User: The target is crossover junction endodeoxyribonuclease RusA.

Target sequence: MNEYQFVLPYPPSLNTYWRRRGSQYYISDKGQKYRKDVQQIIRQLKLDIFTKSRLRIKVIADVPDSRRRDLDNILKGLLDSLIHAGFAEDDEQFDDIRVIRGVKVPGGRLGIKITELESV

Starting minibinder: QKKFKKQFKKWMKFFEGKEGAEQYKKLEKRYNKELKKILGMSREELIEEIEKYKNSTPMFNILLYDSMKLALEEKDKQ

Backbone model:
């Protein structure tokens, strides 16, 4: 099993990452910036590997402030940006997702471990 | 000292769990060794090391960065 551990910026909220136009969603300017920031990190770490494996992801979310925040609000932006950066091909590959709340950190951050799961 | 180790233990327990007990112990020993160095640094040494680690992305380096920032904060209180 291959494992990868790294830190990413805290994503924009769900309401900020996507914009709605009628019944359709498209990525916002903040979402585009987050995608680019994640892509730079993934490329620097040489993790643009386009894995086809089933995946486990564990996340510690160090929140940027004391505002009430639902932990699951970060997942769409996080997984979208990992796919866009070329780590994996489709967010459907994530079979096991765990998120816990960390501590308050100025600007926020995500502590991440991804494990490539082997088929039996 | 206990304040510094709390963040390390939370991250290692969540990511490594008890399944990696040998790896956990090795990482804890390495972290404690580096923490002892950090606590012995001067204010000027801490500032220099913080800049070196400021944009690190490997997880262990981020935990050291947090410890350096906390150590600098403690010196500024004295």
């Amino acid at each position: 099993m291959n494992e990868y551990q790294f830190v990413l910026p805290y994503p924009p909220s769900l309401n900020t990452y996507w914009r709605r136009r009628g019944s359709q969603y498209y990525i916002s300017d903040k979402g585009q910036k987050y995608r680019k920031d994640v892509q730079q990190i993934i490329r620097q770490l040489k993790l643009d590997i386009f894995t086809k494996s089933r995946l486990r992801i564990k996340v510690i979310a160090d929140v940027p402030d004391s505002r009430r925040r639902d932990l699951d609000n970060i997942l769409k932006g996080l997984l979208d940006s990992l796919i866009h950066a070329g780590f994996a091909e489709d967010d459907e590959q994530f079979d096991d997702i765990r998120v816990i709340r960390g501590v308050k950190v100025p600007g926020g951050r995500l502590g991440i471990k991804i494990t490539e799961l082997e088929s039996v | 000292q206990k304040k510094f180790k709390k963040q390390f233990k939370k991250w290692m327990k969540f990511f490594e769990g008890k399944e990696g007990a040998e790896q956990y112990k090795k990482l804890e020993k390495r972290y404690n060794k580096e923490l002892k160095k950090i606590l012995g640094m001067s204010r000027e040494e801490l500032i220099e090391e913080i800049e070196k680690y400021k944009n690190s992305t490997p997880m262990f380096n981020i935990l050291l960065y947090d410890s350096m920032k906390l150590a600098l904060e403690e010196k500024d209180k004295q």

Expert: All structures and binding outcomes here are predictions from modelled complexes, not measurements.

User: Binder Q7, in helix 1, grazes target D62, V103 and R109. Is the Q7->D variant a tighter or looser binder than its parent, the starting design?

Expert: Looser, by prediction. The variant has no reliable pose, so contacts cannot explain why.

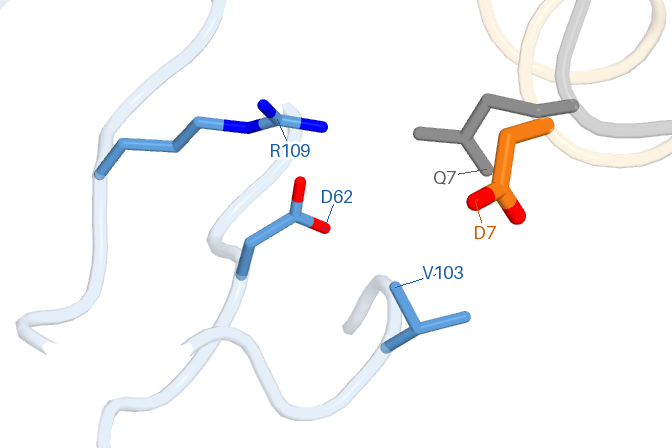
Q7->D near target D62, V103 and R109, with the old side chain gray, the new one orange and target residues blue. Here and below, any dashes link polar atoms that lie close in one sampled model; the discussion ignores those that don't recur across predictions.

User: Does Q7->W, at that same lightly touching position, affect binding?

Expert: It seems to: predicted binding weakens, and the pose is again uncertain. Since both an acid and a bulky ring lose, this spot may prefer a modest, neutral side chain.

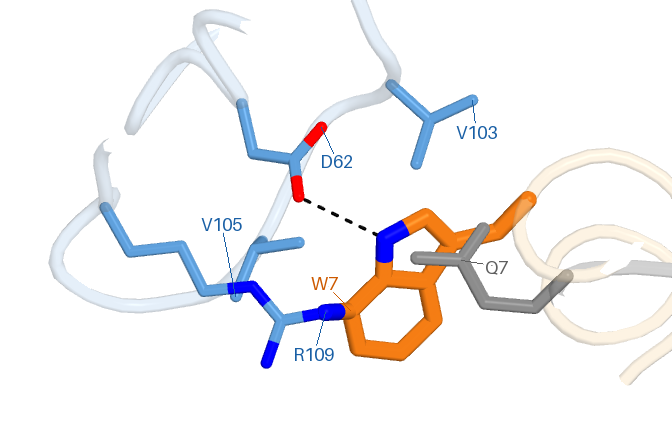
Q7->W near target D62, V103, V105 and R109.

User: Binder K10, in helix 1, hydrogen-bonds to the backbone of target R101. Should K10->D be avoided?

Expert: Yes, modelled binding drops. No dependable pose emerges, but aspartate may be too short for that bond and be repelled by target D62.

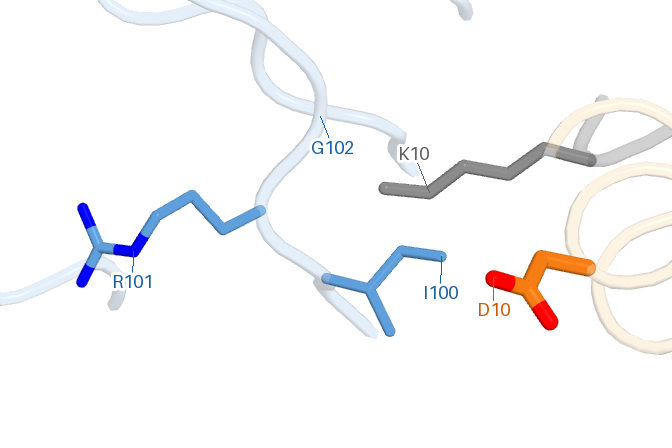
K10->D beside target I100, R101 and G102.

User: Binder M59, in helix 4, rests against target Q5. True or false: M59->K binds less tightly than the parent.

Expert: True, it is predicted to bind less tightly. Its placement is unclear; a charge may be costly where methionine offers nonpolar packing.

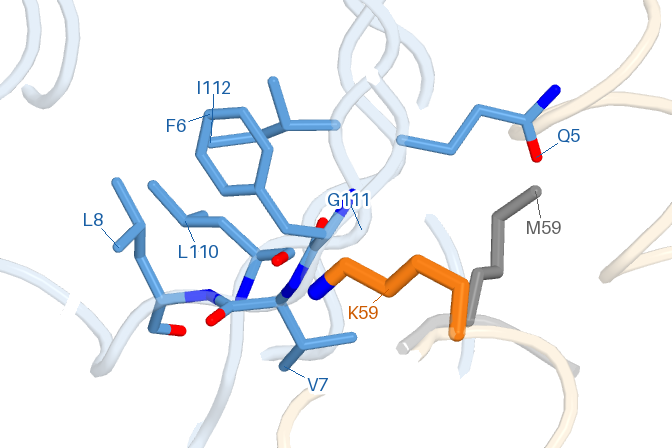
M59->K laid onto the parent's pose, near target Q5, F6, V7 and G111.

User: With K10->R replacing the lysine that bonds to target R101's backbone, is binding tighter or looser?

Expert: Much tighter in the prediction, and this variant becomes the parent. Binder R10 forms a salt bridge with target D62 and packs against V103, though near the target's like-charged R109. Binder W11 also gains contact with target R109, and binder P58 with target L45. Arginine's broad, charged tip and this extra packing may both contribute.

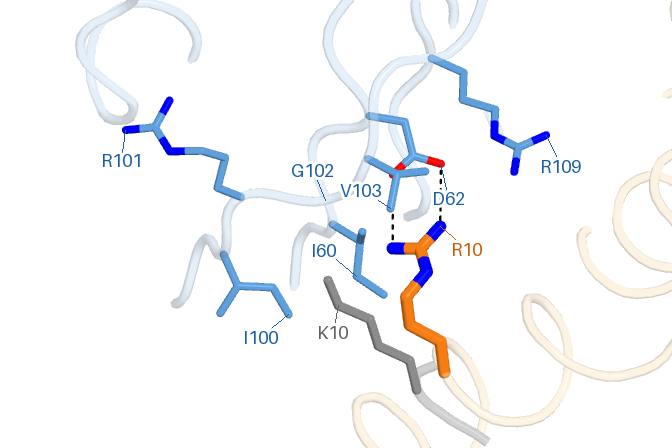
K10->R among target D62, R101, V103 and R109.

User: Binder E16, in helix 1, hydrogen-bonds to target Q5 and forms a salt bridge with K113. Tell me whether E16->F affects binding.

Expert: It appears to: computed binding improves, and the change is kept. F16 lies against the same two residues, and binder I62 gains target R109, while binder R10 loses its salt bridge, its packing and its closeness to that like charge. Covering the carbon portions of target Q5 and K113 may be worth more than polar bonds that compete with water.

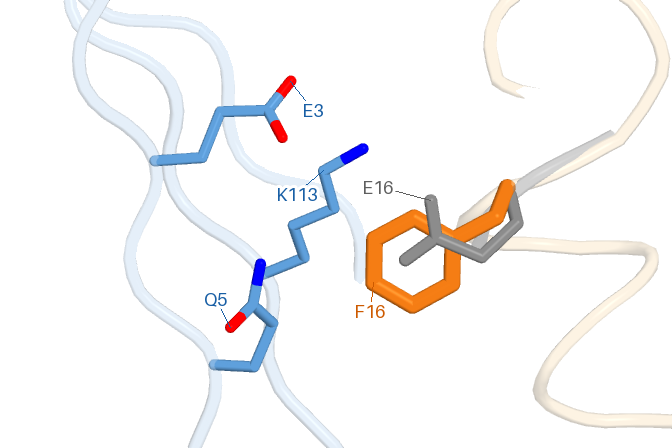
E16->F beside target E3, Q5 and K113.

User: Binder F15, in helix 1, nestles among target K58, I60, G111, I112 and K113, with a backbone hydrogen bond to K113. Is F15->Y one to avoid?

Expert: Yes, predicted binding falls sharply. Y15 adds hydrogen bonds with target K58 and the G111 backbone but leaves I112. Among other shifts, binder W11 loses target V7. The new bonds probably fail to repay the cost of fitting a hydroxyl into a snug site.

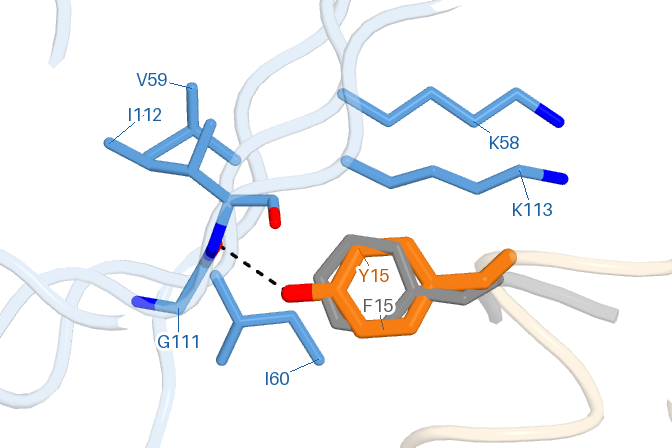
F15->Y among target K58, I60, G111, I112 and K113.

User: Binder loop residue T57 makes a backbone-to-backbone hydrogen bond with target V7 and touches I41. True or false: T57->N loosens binding.

Expert: True, according to the prediction. N57 still bonds to target V7's backbone, but packs against V7 and L45 instead of I41, while binder M59 gains target G111. Threonine's methyl-bearing branch may suit this nonpolar patch better than an amide.

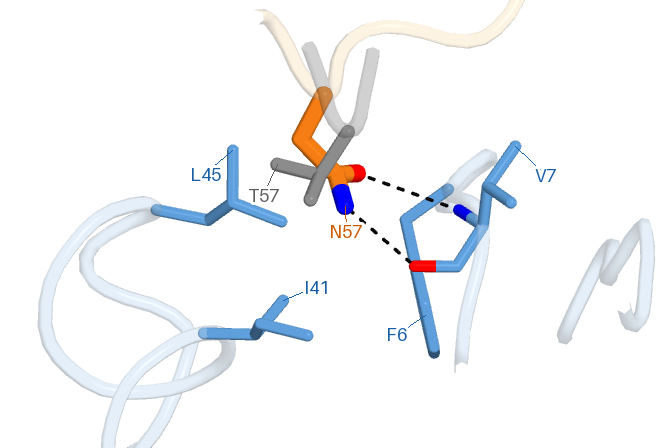
T57->N near target V7, I41 and L45.

User: F15->L changes the binder ring lodged between target K58, I60 and G111 through K113. Tighter or looser than the parent?

Expert: Far looser, as modelled, with no trustworthy pose. Hydrophobicity alone seems insufficient; leucine likely cannot fill the space as the flat ring does.

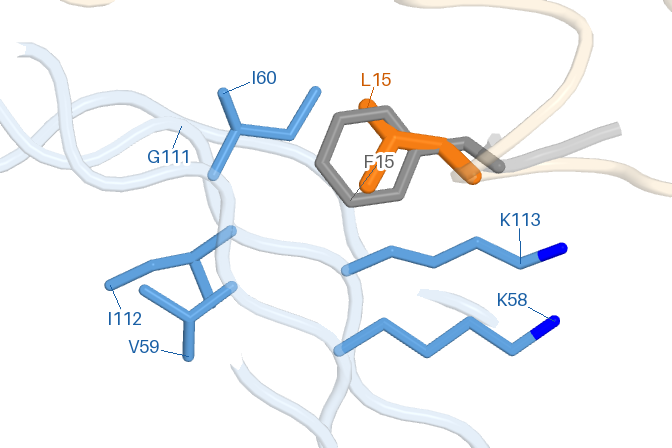
F15->L among target K58, I60, G111 and K113.

User: Binder loop residue P58 only brushes target L45 in the parent. Does P58->N make a difference?

Expert: It seems to: predicted binding strengthens, making this the new parent. N58 just grazes target V7, and binder W11 loses its packing there. These contacts don't explain the gain, though replacing rigid proline might let the loop relax.

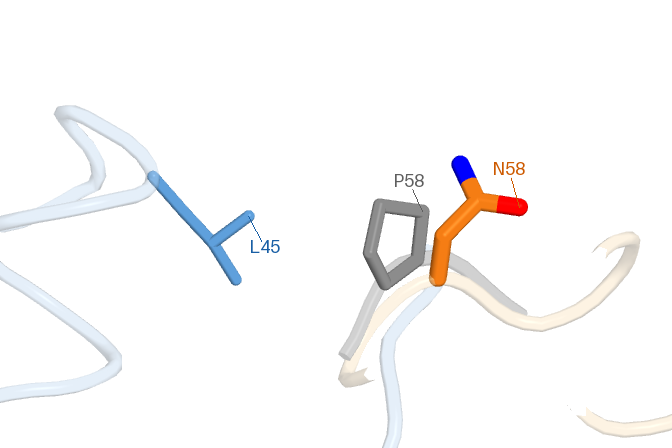
P58->N near target L45.

User: Binder F14, in helix 1, covers target K58, V59, I60, R98 and I100. Should I steer clear of F14->S?

Expert: Yes, binding is expected to drop steeply. The variant finds no convincing pose, plausibly because small, polar serine leaves that broad strand surface uncovered.

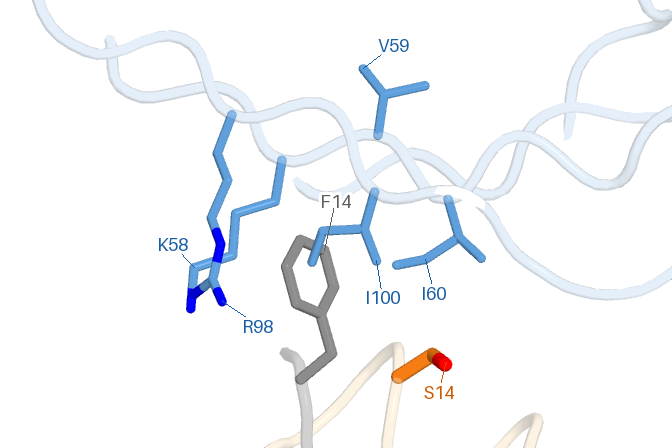
F14->S facing target K58, V59, I60, R98 and I100.

User: Binder Q23, in helix 2, hardly reaches target E3. True or false: Q23->E binds less tightly than the parent.

Expert: False; predicted binding is roughly equal, and the parent stays. E23 has no lasting target contact, and binder F16 slips off target Q5. Position 23 is probably too peripheral to matter much.

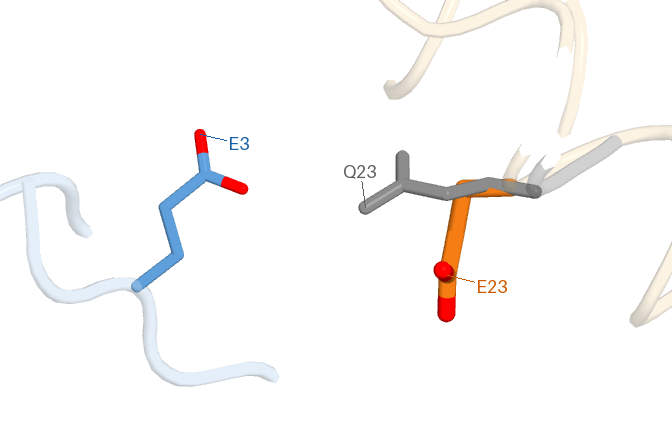
Q23->E near target E3.

User: Binder R10 now only skims target I60 and V103. Is the R10->Q variant tighter or looser?

Expert: Neither; computed affinity about matches the parent's, so R10 stays. Q10 lightly touches target I60, I100, R101 and G102. With the salt bridge already absent in this parent, a neutral polar residue apparently serves as well.

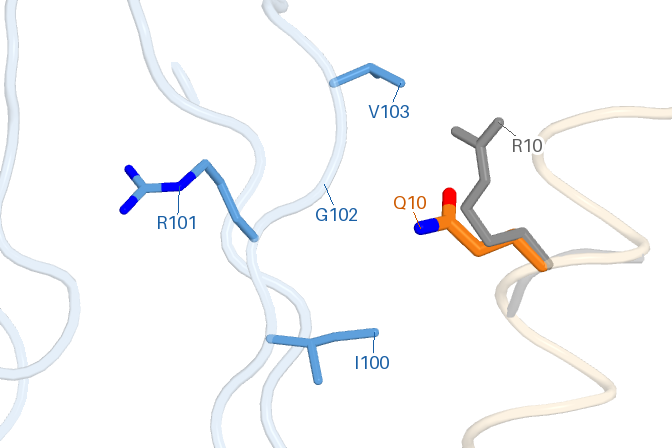
R10->Q beside target I100, R101, G102 and V103.

User: Binder G20 sits in a loop without consistent target contact. Tell me whether G20->D affects binding.

Expert: It doesn't appear to in the prediction, and the change is not kept. D20 grazes target K113, while binder F16 loses target Q5 and binder I62 loses target R109. A weak charge attraction might offset those losses.

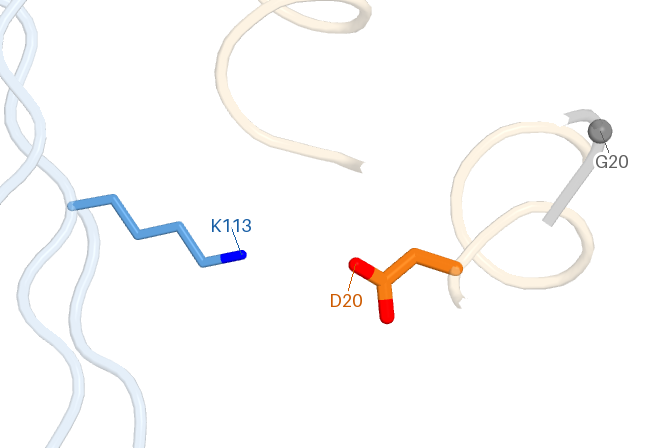
G20->D near target K113, with the parent laid onto the variant's pose.

User: F15->D puts an acid where the binder's ring meets target K58, I60 and G111 through K113. Should it be avoided?

Expert: Yes, modelled binding drops greatly, and no clear pose remains. Despite the two target lysines, the site seems to want a ring against their carbon chains more than an opposite charge.

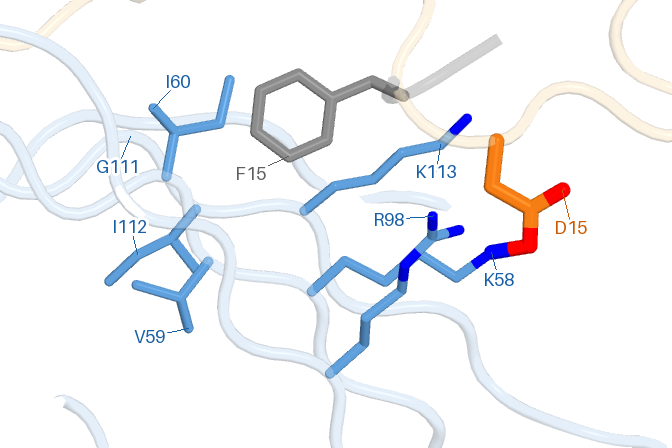
F15->D among target K58, I60, G111 and K113.

User: M59->E replaces the binder methionine lying against target Q5. True or false: it binds less tightly than the parent.

Expert: True, far less tightly by prediction, with no settled pose. Both charges lose here, which suggests that uncharged packing is what matters.

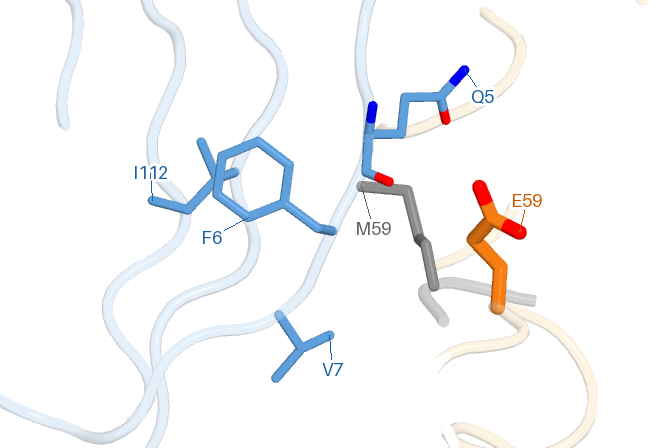
M59->E near target Q5, F6, V7 and I112.

User: Which design is best overall?

Expert: The K10->R/E16->F/P58->N variant, which has a confidently modelled interface and is predicted to bind far better than the start.

Its sequence: QKKFKKQFKRWMKFFFGKEGAEQYKKLEKRYNKELKKILGMSREELIEEIEKYKNSTNMFNILLYDSMKLALEEKDKQ

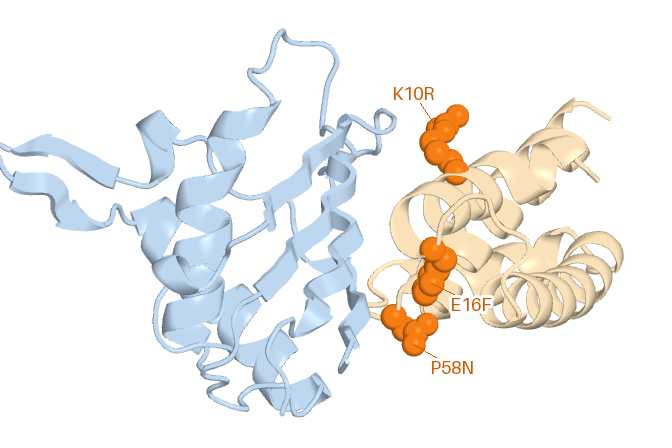
The final complex, with the target pale blue, the binder pale orange and the changed side chains as orange spheres.

User: What does this target want from a binder?

Expert: The predictions favor aromatic side chains on helix 1 covering the target's strands: binder F14 over target K58, V59, I60, R98 and I100, and binder F15 between target K58, I60 and G111 through K113. Binder F16 extends that face to target Q5. Binder W11 meets target I60 and G111, though no variant tests it.

Elsewhere, they favor binder T57 against target V7 and I41, asparagine over proline at binder position 58, and uncharged binder M59 against target Q5. Two further untested residues complete this side: binder I62 packs against target V7 and R109, and binder D66 forms a salt bridge with target R109. At the binder's edge, glutamine suits position 7, arginine or glutamine serves at 10, and positions 20 and 23 tolerate an acid without benefit.

On the binder, the predictions argue against serine at 14, tyrosine, leucine or aspartate at 15, either charge at 59, asparagine at 57, aspartate at 7 or 10, and tryptophan at 7.